Side-chain replacements in a nanobody modelled against a peptidase M28 domain-containing protein

An arginine in a target loop, within hydrogen-bonding reach of the nanobody's CDR3, marks a site that also offers exposed aromatic rings and several acidic side chains. The target is a peptidase M28 domain-containing protein from a marine sediment metagenome.

Target sequence: MTTKYILEGKTPKPVDNILEWGRWFETADRKVAYTKMWLDVNVSTVFLGLDHSFGRGTPILFETMIFGGKQDDYQERYHTWEEAEVGHKQACILSEGNFFEFLYTLLKVAFGPRAKKGD

Starting nanobody: QVQLVESGGGSVQAGGSLRLSCAASGKIYRNSTIGWFRQAPGKEREGVAALLREDGLTYYADSVKGRFTVSLDNAKNTVYLQMNSLKPEDTALYYCAASPGSAHRLYDDENYAYWGQGTQVTVSA

All structures and effects come from comparing computed interfaces, and none is measured. Numbering is sequential along each chain and follows no antibody scheme. Replacements are always in the binder and are made on the template, the best design so far.

The first variant combines P100D, S102G and R105K in CDR3. In the template, P100 rests on target F67, S102 hydrogen-bonds to target R30, and R105 forms a salt bridge with target D29. Predicted binding is far worse than the template's. The model finds no reliable pose, so the cause cannot be traced to one replacement, and the template stands.

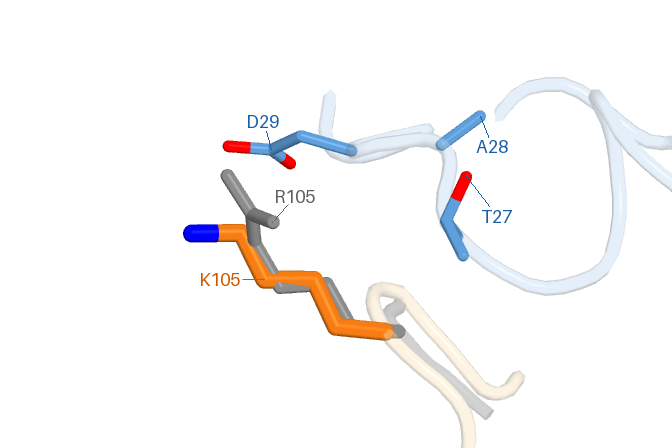
R105K near target T27, A28 and D29, with the old side chain in gray, the new one in orange and target residues in blue. Each close-up shows one of several predicted models, with close polar atoms joined by dashes; the discussion ignores those that don't recur across predictions.

D55Q and Y59N in CDR2 come with Y107R in CDR3. The original residues touch target L50, target W21 and F25, and target E26, respectively. Carrying these replacements, the binder is predicted to bind far worse, and they are dropped. Its placement is uncertain; losing two aromatic rings from the interface is a possible cause.

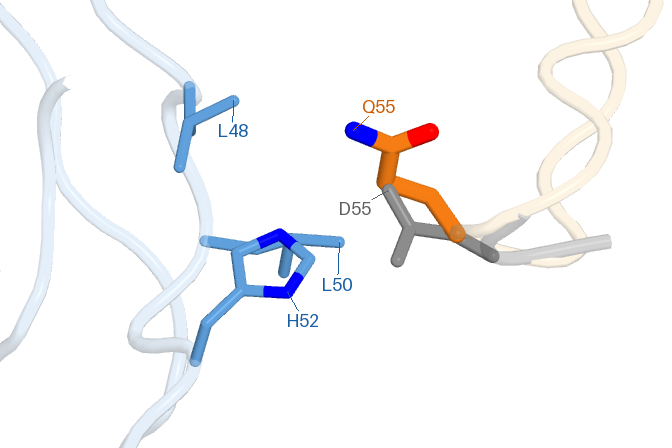
D55Q laid onto the template's pose, near target L48, L50 and H52.

A103V enlarges a CDR3 residue whose backbone hydrogen-bonds to target R30. Computed affinity falls steeply, and alanine stays. No dependable pose emerges, which suggests that a branched side chain cannot fit where the loop runs this close to the target.

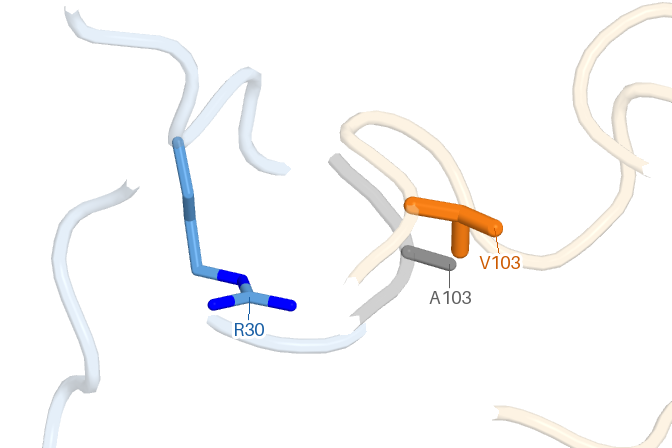
A103V beside target R30.

Y29F removes the hydroxyl from a CDR1 tyrosine that lies against target M65, F67, D72 and D73 and hydrogen-bonds to D72. Modelled binding is worse than the template's, so tyrosine stays. Phenylalanine keeps only the D73 contact, and the salt bridge from binder K27 to target D72 disappears amid shifts in CDR3. The polar link to D72 probably holds the ring in place.

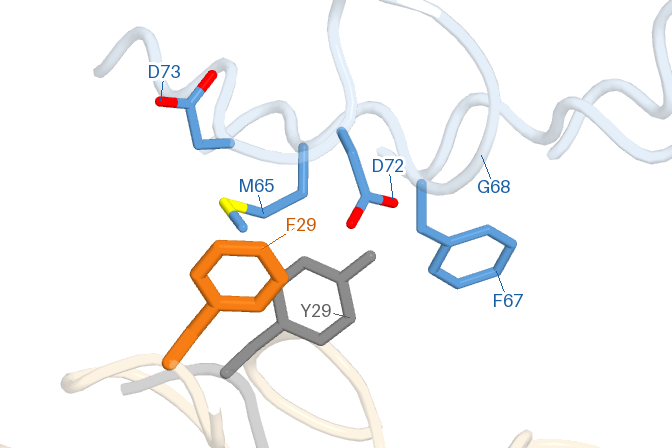
Y29F among target M65, F67, G68, D72 and D73.

P100G removes the proline ring that meets target F67. The binder is expected to bind worse, and proline is retained. Glycine only grazes target M65 and F67, and binder K27 again loses target D72. Proline likely supplies both nonpolar surface and loop stiffness.

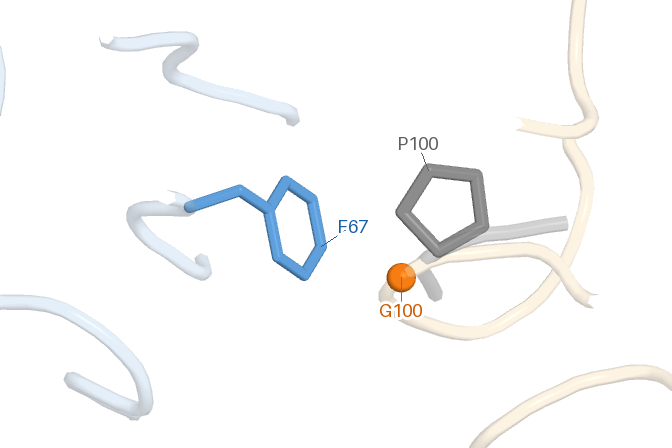
P100G beside target F67.

R105T and L106E replace the CDR3 partners of target D29 and F25. Predicted affinity drops sharply, leaving the template unchanged. The model cannot settle on a pose. Removing a salt bridge and placing a carboxylate near target F25 and E26 could each contribute.

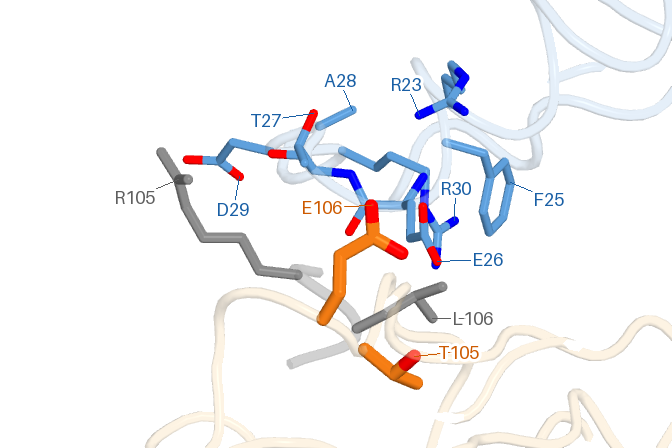
R105T and L106E laid onto the template's pose, near target R23, F25, E26, D29 and R30.

S102H replaces the serine that hydrogen-bonds to target R30. Predicted binding is better than the template's, and this variant becomes the template. Histidine gives up that bond in this model but reaches target V46 and L48, apparently covering a nonpolar patch beyond the reach of serine.

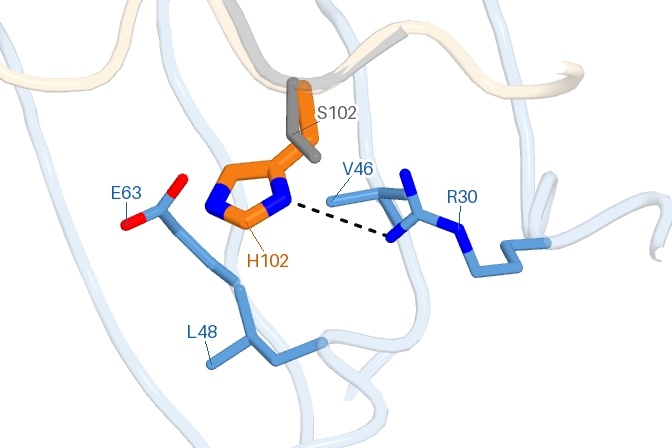
S102H with target R30, V46, L48 and E63.

The next variant carries E54S and L57F in CDR2 and P100V in CDR3. Binder E54 pairs with target R77 while lying near the like-charged target E63, L57 touches target W21, and P100 touches target F67. The binder is predicted to bind worse, and the set is discarded. F57 adds target L50 and V100 keeps F67, but S54 has no lasting partner. Binder K65 also loses its salt bridge to target E26, and binder H104 loses target Y34 and S44 while gaining packing against R30. The lost ion pairs may outweigh the added packing.

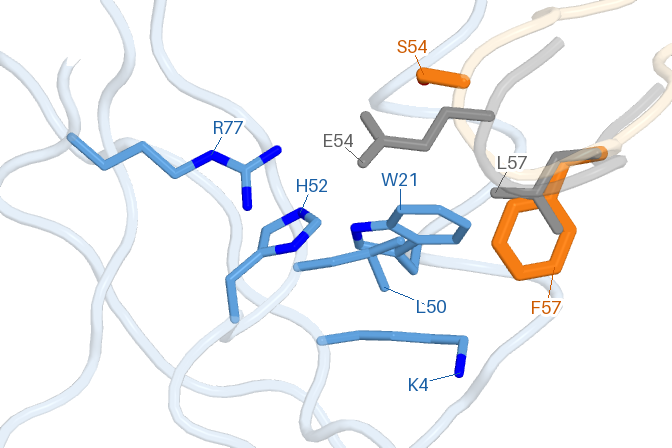
L57F and E54S near target W21, L50, H52 and R77.

E54Y, H102A and L106V alter the residues facing target R77, target V46 and L48, and target F25, respectively. Computed affinity is greatly reduced, and the template stands. No trustworthy pose is found, plausibly because a salt bridge and two packing contacts are disturbed at once.

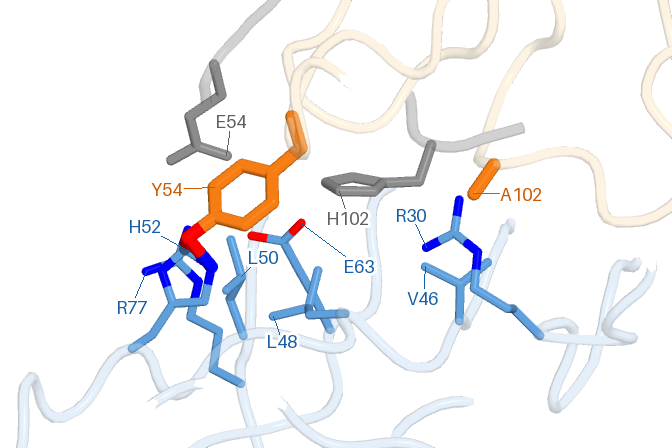
E54Y and H102A near target R30, V46, L48, E63 and R77.

L57G, Y59F and Y107F all change residues facing a target helix: L57 touches its W21, Y59 its F25 and E26, and Y107 brushes E26. Modelled binding is better than the template's, and all three are carried forward. G57 makes no persistent contact, but F59 spreads across target W21, G22, F25 and E26, and F107 sits more fully against E26. The rings may settle closer without their hydroxyls and the neighbouring leucine, although no replacement can be credited alone.

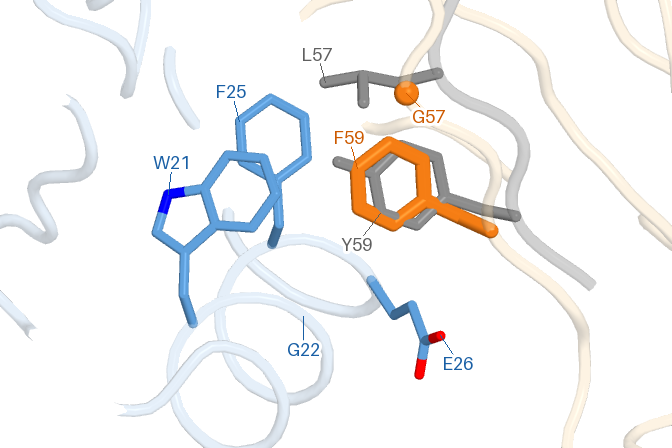
Y59F and L57G beside target W21, G22, F25 and E26.

F59M, R105Y and F107D replace those two rings on the helix and the arginine that pairs with target D29 and here also bonds to the backbone of target T27. The binder is expected to bind far worse, and none is kept. Its pose is unresolved. Lost aromatic packing, a lost salt bridge and an acid facing target E26 are all possible causes.

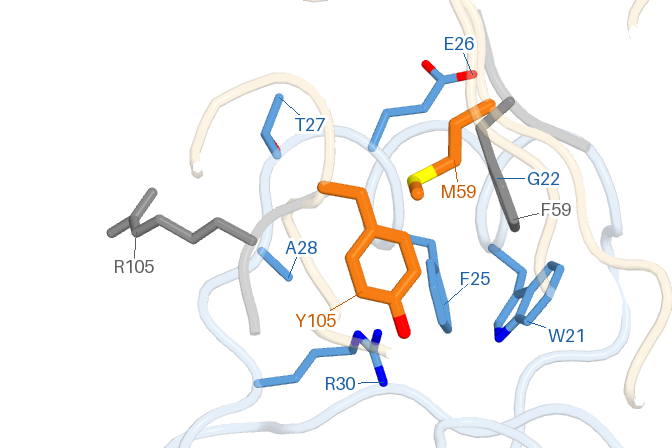
F59M and R105Y laid onto the template's pose, near target W21, F25, E26, T27 and R30.

G101N and L106I change a CDR3 glycine that skims target F67 and the leucine on target F25. Predicted affinity is much lower, so the template stands. N101 meets target M65 and I106 meets target F25 and E26, while binder H102 loses target V46 and binder R105 loses the T27 backbone. The loop may be displaced, but these modest changes do not fully explain so large a drop.

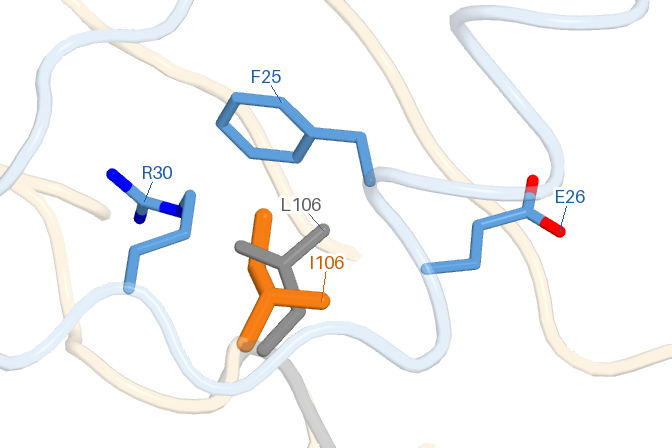
L106I with target F25, E26 and R30.

D55E lengthens the CDR2 acid touching target L50. It comes with H104F, at a CDR3 residue that lies against target K31, Y34 and V46, hydrogen-bonds to target S44, and pairs backbones with target R30. Predicted binding is better than the template's, and both replacements are adopted. E55 keeps L50 and reaches target H52 with a hydrogen bond. F104 retains all but the S44 bond, and binder H102 now bonds to R30, though binder F59 loses target G22 and binder R105 loses T27. Longer reach at 55, a less polar ring at 104, or both may account for the gain.

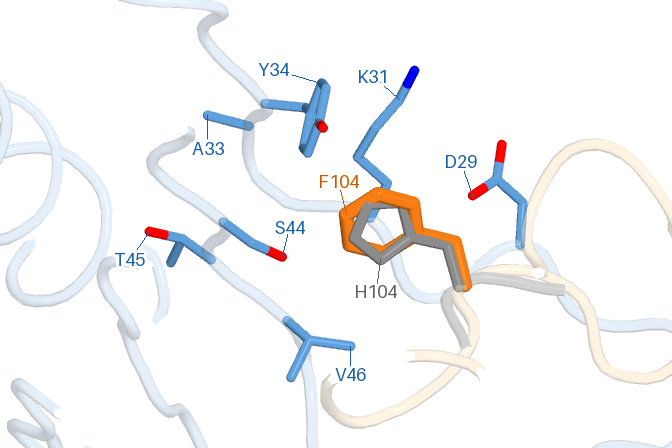
H104F among target K31, A33, Y34, S44 and V46.

Y29R puts a positive charge in place of the tyrosine on target M65, F67, D72 and D73. The binder is predicted to bind about as well as the template, which is retained. Arginine keeps F67 and forms salt bridges with D72 and D73, but M65 packing is lost, as are the links from binder K27 to target D72 and binder H102 to target R30. Gains and losses appear to cancel.

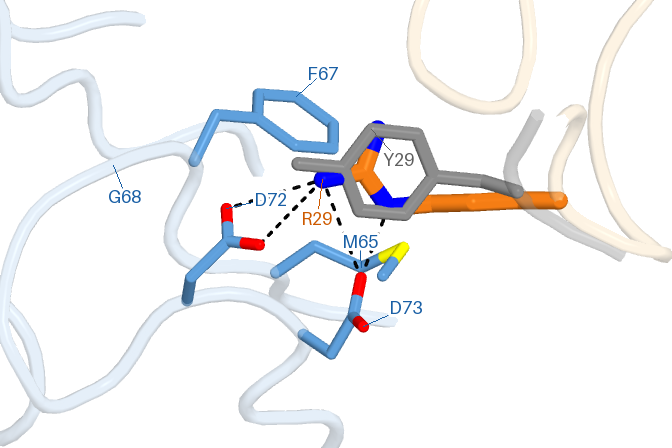
Y29R among target M65, F67, G68, D72 and D73.

L106M exchanges the leucine on target F25 for a more flexible nonpolar residue. Computed affinity roughly matches the template's, and leucine stays. Methionine covers F25 too, probably serving the same purpose, and a new bond from the binder Y60 backbone to target E26 brings no evident benefit.

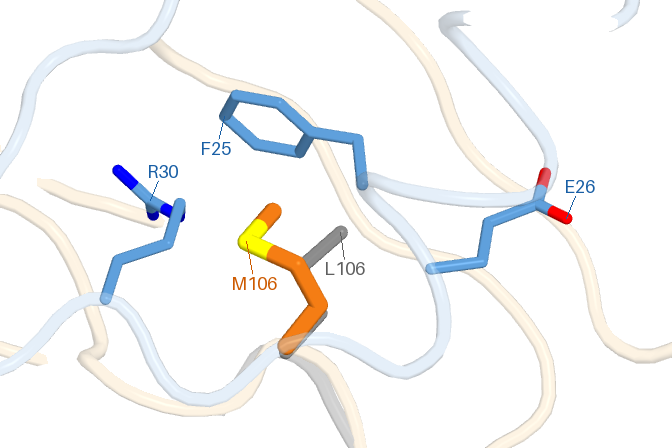
L106M with target F25, E26 and R30.

The best design carries D55E, L57G, Y59F, S102H, H104F and Y107F. It is predicted to bind far better than the starting nanobody, and its interface is modelled with confidence.

Final nanobody: QVQLVESGGGSVQAGGSLRLSCAASGKIYRNSTIGWFRQAPGKEREGVAALLREEGGTFYADSVKGRFTVSLDNAKNTVYLQMNSLKPEDTALYYCAASPGHAFRLFDDENYAYWGQGTQVTVSA

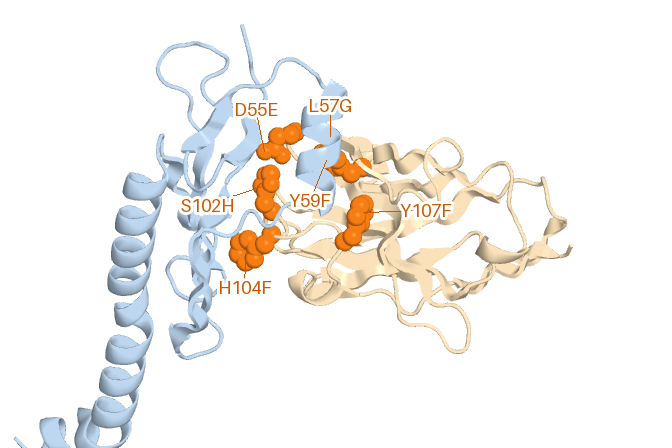
The final complex, with the target in pale blue, the binder in pale orange and the changed side chains as orange spheres.

The predictions favor a CDR3 whose backbone at 103 and 104 bonds to target R30, with a small alanine at 103. Around it they favor histidine at 102 over target V46 and L48, a ring at 104 against target K31, Y34 and V46, and proline at 100 on target F67. The target helix from W21 to E26 suits nonpolar partners: phenylalanine at binder 59 and 107, and leucine or methionine at 106. At the edges, the favored design has glutamates at 54 and 55 for target R77 and H52, and arginine at 105 for target D29. Binder position 29 does best with a side chain that can bond to target D72, either tyrosine or arginine.

The predictions argue against valine at binder 103, glycine at 100 and phenylalanine at 29. Charged residues at 106 or 107, valine or isoleucine at 106, asparagine at 101, loss of the ring at 59, and replacement of E54 or R105 also appear only in poorer variants, though always alongside other changes, so their individual costs remain uncertain.